A lysine on a helix, in a stretch that also carries acidic and hydrophobic side chains, is the landmark of this site on sulfurtransferase complex subunit TusB from Candidatus Bathyarchaeota archaeon. The binder is a 114-residue nanobody. All structures and binding effects described here are predicted by computation; none was measured in a laboratory.

Target sequence: MNILGGVFLTDLLYFVTEKDPACITLASAHKNVDVGICLLQDAVYLGVQRQKDGAFNAAVKSGIPIYAAKRDVNLRGLEKLINSEIKLLDYSEIIDLVIKYNRVINM

Starting nanobody: QVQLVESGGGLVQVGGSLRLSCVVSGSFFDRFTFGWYRQAPGKRREMVADILGSGFTDYAGSVKGRFTISRDNAKKTSYLQMNNVKPEDTGVYYCRLSSDGRYWGQGTQVTVSS

The predicted pose of the binder on its target:
């Protein structure tokens, strides 16, 4: 993101696979970079956090999109527990997401 | 080389509707993502809507239910249908194409008046 279409060097998509909220915090610390967060595997449990001021809520407040693999949510029975702000994607949509961001960081 | 040209901006009354278009010239593939962003004076550019190559759409909370993003890949075009516009929708609207790089249009002004 920039003021008048100037170029940031990168848009960053974070794939988060661990149930560690610090991963969300680190991904959210970027400035002047378009960041997205995609929760995979056990990290989908981070989307069920109950803390009001947790890293998840801070990221949403900052306008950072948070996605999750629909299959991983369903396999864990989390369909009705996952935060409604999380965008559930199938694998073909996750591939399109990688194209959207053009750079991926695994955590 | 890839260029994006937005059109359809202008003056619209509160509660009215406006349709923005973004046409791509140059290299284009169906899996590329279109995005619409806006910037009011003195504010950061913010995302309004995205449409992925798969057709998955995402919206900023402030426009959900009022705006609709779509695409026509044969015409290399994205549309942003703006309904029930509000004064806070005023700003310069930019189209973005996410591909092997990041391409932006020059922007089109939308002004919502009472």
């Amino acid at each position: 993101m920039n003021i008048l279409g100037g170029v940031f060097l990168t848009d960053l998509l974070y794939f988060v696979t661990e149930k560690d909220p610090a991963c969300i915090t680190l991904a959210s610390a970027h400035k002047n970079v378009d960041v997205g967060i995609c929760l995979l595997q056990d990290a989908v449990y981070l989307g069920v956090q109950r803390q009001k001021d947790g890293a998840f809520n801070a990221a949403v407040k900052s306008g950072i999109p948070i996605y999750a693999a629909k299959r991983d949510v369903n396999l864990r029975g989390l369909e009705k527990l996952i935060n409604s702000e999380i965008k559930l994607l199938d694998y073909s949509e996750i591939i399109d997401l990688v194209i959207k961001y053009n750079r991926v960081i695994n955590m | 080389q890839v260029q994006l040209v937005e059109s359809g901006g202008g003056l619209v009354q509160v509660g009215g509707s406006l349709r923005l278009s973004c046409v791509v010239s140059g290299s284009f593939f169906d899996r590329f993502t279109f995005g619409w962003y806006r910037q009011a004076p003195g504010k950061r550019r913010e995302m309004v809507a995205d449409i992925l190559g798969s057709g998955f759409t995402d919206y900023a909370g402030s426009v959900k239910g009022r705006f609709t993003i779509s695409r026509d890949n044969a015409k290399k075009t994205s549309y942003l249908q703006m309904n029930n516009v509000k004064p806070e929708d005023t700003g310069v609207y930019y189209c973005r194409l996410s591909s092997d790089g990041r391409y932006w249009g020059q922007g089109t002004q939308v002004t919502v008046s009472s």

Numbering runs sequentially along each chain, with no antibody scheme. The landmark is target Lys100, which starts in a salt bridge with binder Asp50. Each mutant is built on the best design so far and compared with it.

## R31S/G53S

Binder Arg31, in CDR1, rests against target Ile99, and Gly53, in CDR2, grazes target Asp96. With serine at both positions, predicted affinity falls. The mutant has no reliable pose, so contacts cannot show which swap is responsible.

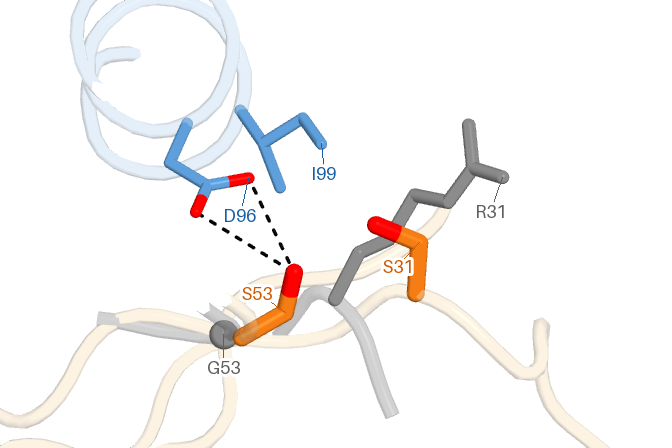
R31S/G53S near target Asp96 and Ile99, with old side chains in gray, new ones in orange and target residues in blue. The close-ups each come from a single predicted structure, whose polar contacts are dashed; the text follows the consensus of the predictions, so the two can differ.

## T33Q/D100N

Thr33 of CDR1 lies against target Lys100, while the binder's Asp100, in CDR3, has no lasting contact. Predicted affinity is about unchanged, and the swaps are dropped. Gln33 hydrogen-bonds to target Asp96 and binder Asp58 to target Tyr67, but binder Ser54 loses its backbone bond to Asp96. These changes may cancel out.

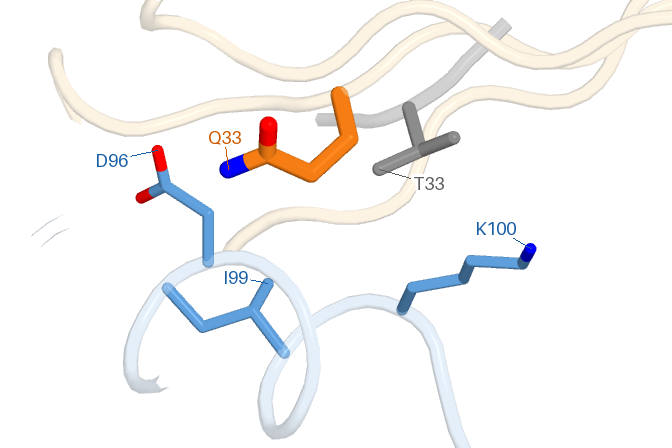
T33Q with target Asp96, Ile99 and Lys100.

## R31W/R96S

Here Arg31 gives up its place against target Ile99, and the binder's Arg96, in CDR3, its salt bridge to target Asp11. The mutant is far inferior by the score and cannot be placed with confidence. Tryptophan's bulk, the missing salt bridge or the loss of positive charge near an acidic surface could each contribute.

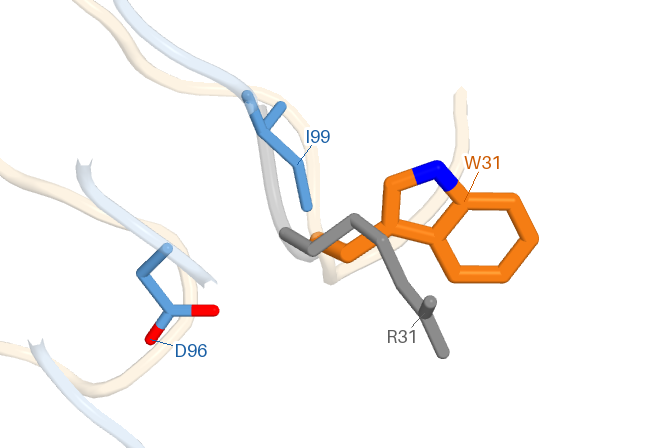
R31W beside target Asp96 and Ile99.

## F32Y

This swap adds a hydroxyl to CDR1's Phe32, which only brushes target Ile99. The prediction is essentially level, and Phe32 stays. Tyr32 finds no consistent partner, suggesting that this position matters little to the interface.

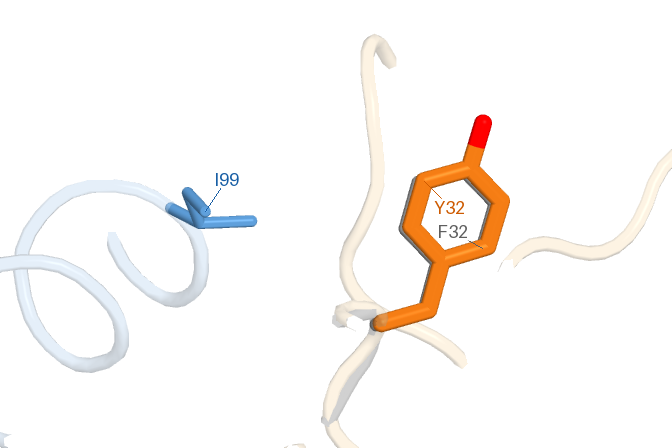
F32Y next to target Ile99.

## D50N/L52R

Both swaps are in CDR2, where Asp50 pairs with target Lys100 and Leu52 leans on target Asp96 and Lys100. Predicted affinity decreases sharply, and no dependable pose emerges. Removing a negative charge and adding a positive one beside the lysine is a plausible cause, though the two effects cannot be separated.

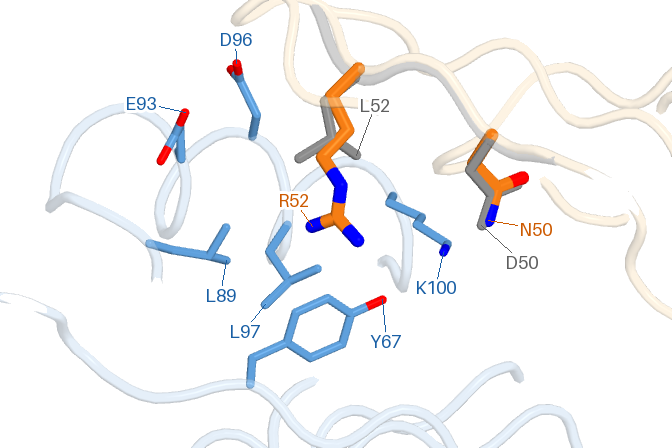
D50N/L52R laid onto the earlier design's pose, with target residues including Asp96, Leu97 and Lys100.

## G53S/D58E

Binder Gly53 scarcely reaches target Asp96, and Asp58, also in CDR2, forms a salt bridge with target Lys87. The mutant comes out ahead in the prediction and becomes the best design so far.

The pose shifts. Ser53 makes a backbone hydrogen bond to Asp96, while the longer Glu58 hydrogen-bonds to target Tyr67, lies along Tyr67 and Lys87, and pairs with Lys100. Binder Arg102 loses its bond to the Lys100 backbone. Either swap, or the new seating as a whole, may account for the gain.

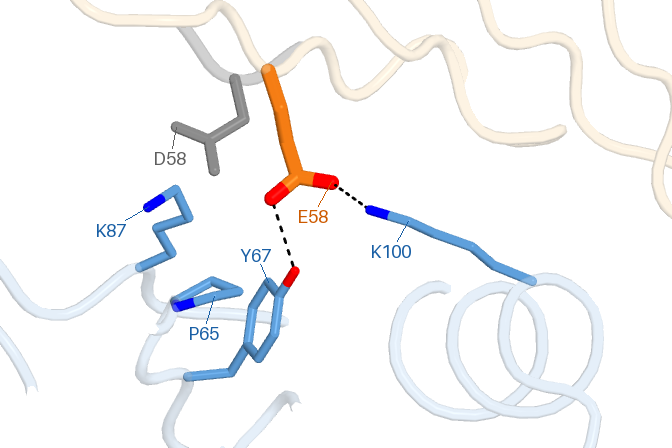
D58E among target Pro65, Tyr67, Lys87 and Lys100.

## R31S

In the shifted pose, binder Arg31 hydrogen-bonds to the side chain and backbone of target Ser92, rests on Ile95 and Ile99, and forms a salt bridge with Asp96. Predicted affinity is lower with serine. Ser31 only skims Asp96 and Ile99, probably because it lacks both reach and charge. This swap may therefore also explain the result for R31S/G53S.

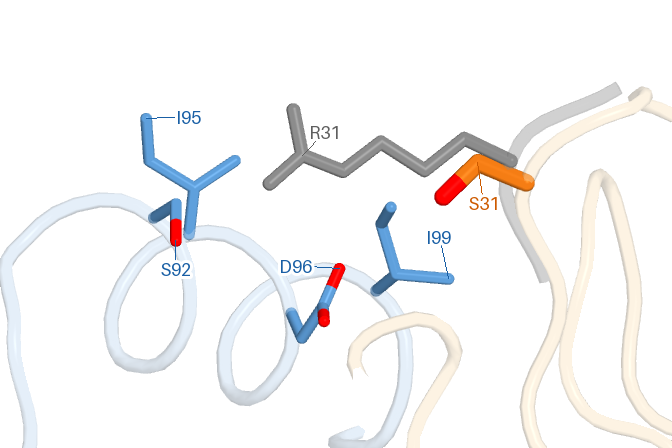
R31S with target Ser92, Ile95, Asp96 and Ile99.

## R31Y

Tyrosine now replaces the same arginine, with its links to target Ser92, Ile95, Asp96 and Ile99. This mutant comes out far behind in the prediction. Tyr31 keeps just a glancing contact with Ile99, and binder Ser54 moves from target Glu93 to Asp96. Size alone evidently cannot stand in for a flexible chain with a charged, hydrogen-bonding tip.

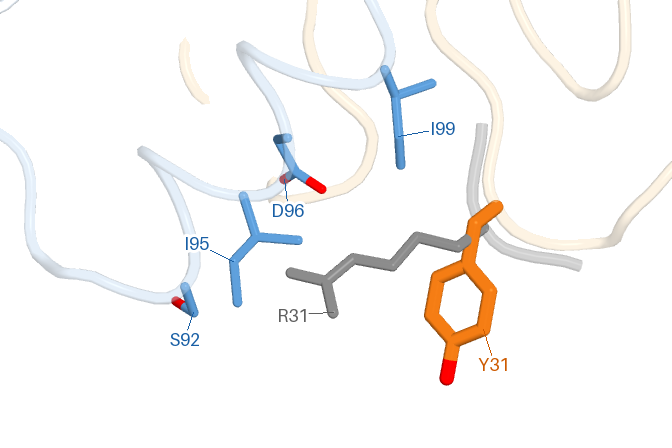
R31Y with target Ser92, Ile95, Asp96 and Ile99.

## L52F/E58D

Binder Leu52 sits against target Asp96, and Glu58 engages target Tyr67, Lys87 and Lys100. Predicted affinity falls steeply, leaving no trustworthy pose. The phenyl ring might crowd the helix, or aspartate might hold its charge in a poor spot for this arrangement, although the starting design accommodated it.

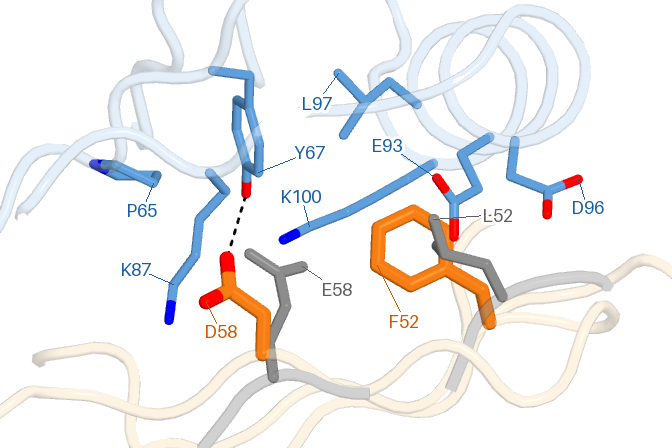
L52F/E58D with target residues including Tyr67, Lys87, Asp96 and Lys100.

## L52F/R102D

The swap of Leu52, against target Asp96, is now paired with a charge reversal in CDR3. There, binder Arg102 forms a salt bridge with target Asp11, bonds to the Leu9 backbone and touches the target's Asn102. The score hardly moves, and neither swap is kept.

Phe52 contacts target Asp96 and Leu97, binder Asp102 almost leaves the surface, and Glu58 gains a salt bridge to target Lys87. Unless the swaps offset each other, Arg102 is dispensable and Phe52 tolerable, which points to E58D, or the combination, as the trouble in L52F/E58D.

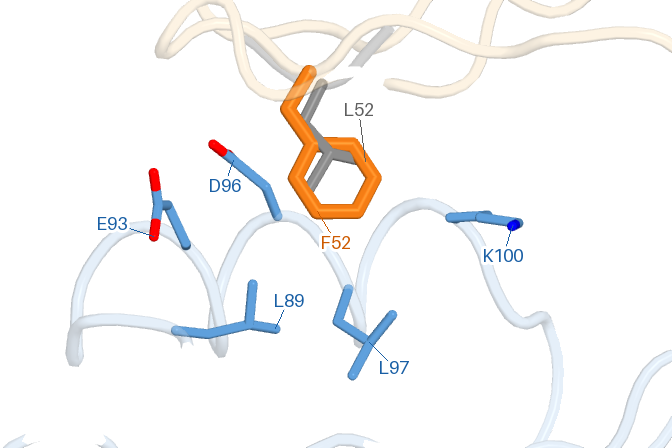
L52F among target Leu89, Glu93, Asp96, Leu97 and Lys100.

## T33V

Binder Thr33 makes only faint contact with target Asp96 and Lys100, and valine exchanges its hydroxyl for a methyl. Predicted affinity rises, and the swap is carried forward. Val33 settles against Asp96. A small nonpolar group probably fits the carbon portions of the helix's side chains well, without the cost of stripping water from a hydroxyl.

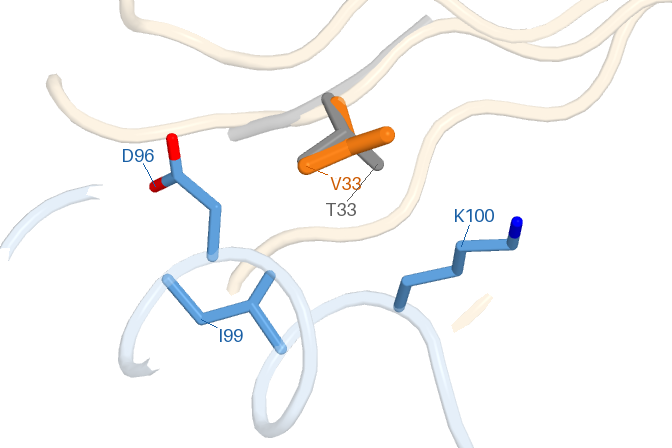
T33V facing target Asp96, Ile99 and Lys100.

## E58V/R102W

Binder Glu58 still engages target Tyr67, Lys87 and Lys100, whereas Arg102 by now touches only the target's Asn102. The mutant is superior by the score and takes over as the best design so far.

Val58 gives up the hydrogen bond and salt bridge but stays against Tyr67 and Lys87. Trp102 spreads over target Asn2, Leu9, Thr10, Asp11 and Asn102 and hydrogen-bonds to the Lys100 backbone. That broad coverage is a likely source of the gain, though neither swap is tested alone. Elsewhere, binder Arg31 leaves the target's isoleucines, and binder Arg96 comes close to the like-charged Lys100.

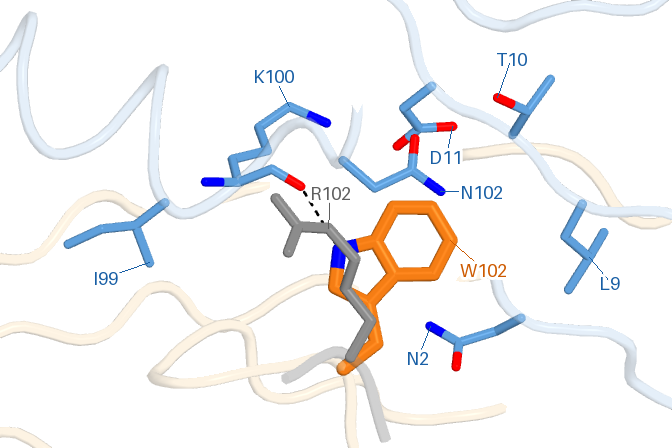
R102W with target residues including Asn2, Leu9, Thr10, Asp11 and Asn102.

## R31S/L52G

Binder Arg31 holds target Ser92 and Asp96, and Leu52 covers target Leu89, Asp96 and Leu97. With both shortened, predicted affinity is much lower. Ser31 and Gly52 retain only marginal contacts, binder Ser54 lets go of target Glu93, and Val58 leaves Lys87. Serine at 31 was already costly alone, and removing the leucine probably adds a gap over the hydrophobic patch.

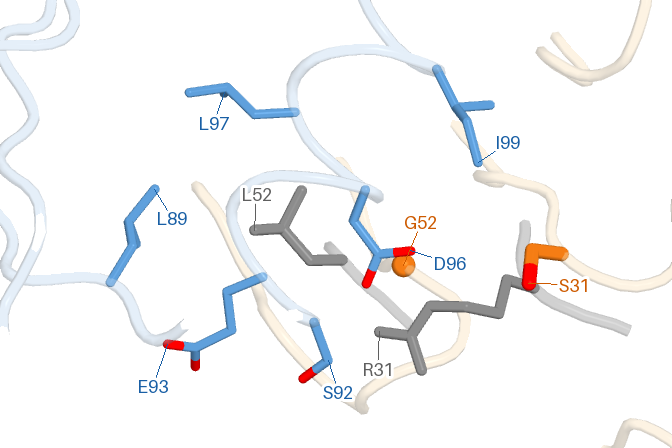
R31S/L52G with target residues including Leu89, Ser92, Asp96 and Leu97.

## V33Y/S98E

Binder Val33 nestles against target Asp96 and Lys100, and Ser98, in CDR3, against target Ile99 and Lys100. Predicted affinity decreases greatly, and the model finds no convincing pose. Both replacements are larger and may overfill the space beside the helix; glutamate also brings a charge that would be costly to bury.

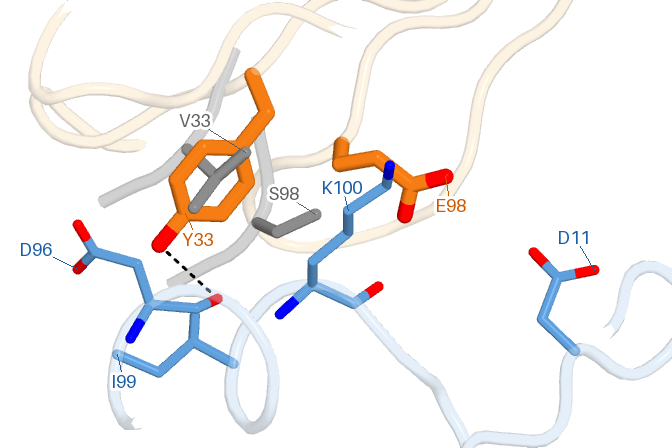
V33Y/S98E near target Asp11, Asp96, Ile99 and Lys100.

## D50N/S54Q

Binder Asp50 forms the salt bridge to target Lys100, and Ser54 hydrogen-bonds to target Glu93. The pair of amides comes out far behind in the prediction, with an uncertain pose. D50N is shared with the similarly affected D50N/L52R, which casts suspicion on the lost charge, but glutamine may also be too long at 54.

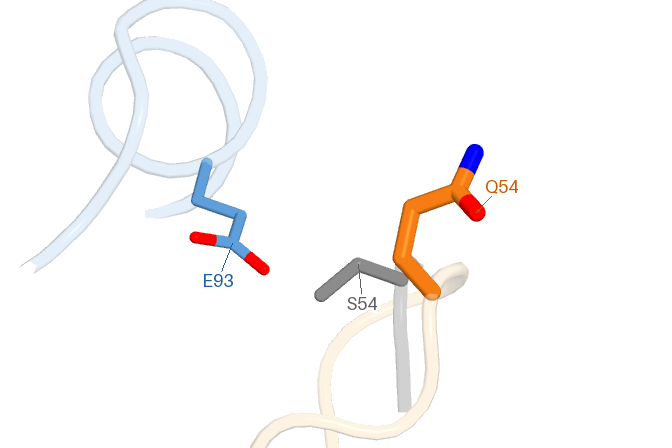
S54Q laid onto the earlier design's pose, beside target Glu93.

## V33Y/S53Y

Tyrosines replace binder Val33, against target Asp96 and Lys100, and Ser53, whose backbone bonds to Asp96. By the score this mutant is far inferior, and its placement is unresolved. Crowding is a reasonable guess. Both mutants containing Tyr33 fare badly, although each carries another enlarged side chain.

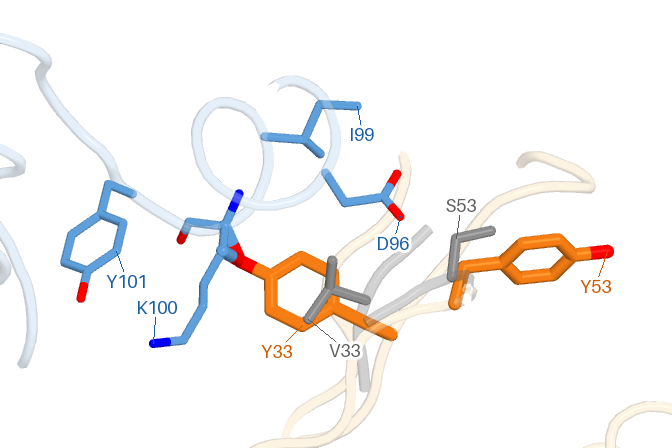
V33Y/S53Y with target Asp96, Ile99, Lys100 and Tyr101.

## R31K/D50K

Lysines replace binder Arg31, which bonds to the target's Ser92 backbone and pairs with Asp96, and Asp50, the partner of target Lys100. Predicted affinity falls a long way, with no credible pose. Lys50 would turn an attraction into a repulsion, which seems the likelier cause. Whether lysine could serve at 31 remains open.

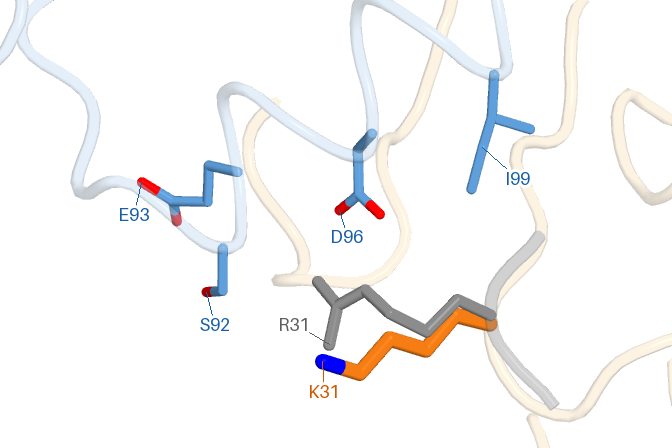
R31K laid onto the earlier design's pose, with target Ser92, Glu93, Asp96 and Ile99.

## The resulting design

The best design overall is the one produced by E58V/R102W. It differs from the start by T33V/G53S/D58V/R102W, its predicted affinity is far higher, and its interface is modelled with confidence.

Final nanobody: QVQLVESGGGLVQVGGSLRLSCVVSGSFFDRFVFGWYRQAPGKRREMVADILSSGFTVYAGSVKGRFTISRDNAKKTSYLQMNNVKPEDTGVYYCRLSSDGWYWGQGTQVTVSS

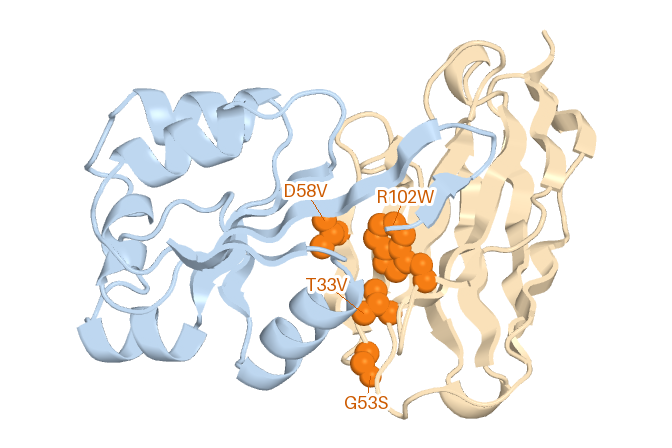
The whole final complex, with the target in pale blue, the binder in pale orange and side chains that differ from the start as orange spheres.

## What the target wants

The predictions favor a binder that meets both main charges on the target's helix: arginine at 31 for target Asp96 and Ser92, and aspartate at 50 for target Lys100. Arginine's value is shown by single swaps, while the aspartate's is inferred from paired ones.

Around these, they favor compact side chains. Valine suits position 33, and serines at 53, 54 and 98 fit against target Asp96, Glu93 and Ile99/Lys100, respectively. Position 52 appears to need a hydrophobic group, such as leucine, over target Leu89 and Leu97.

Beside the helix, the best-ranked design places Phe56 and Val58 along target Lys87, keeps binder Arg96 paired with target Asp11, and lays Trp102 across target Leu9 to Asp11. A charge does not appear necessary at either 58 or 102.

The predictions argue against serine or an aromatic ring at 31. Less certainly, since these swaps come in pairs, they also disfavor losing or reversing the charge at 50, glycine or arginine at 52, tyrosine at 33 or 53, longer side chains at 54 or 98, and serine at 96.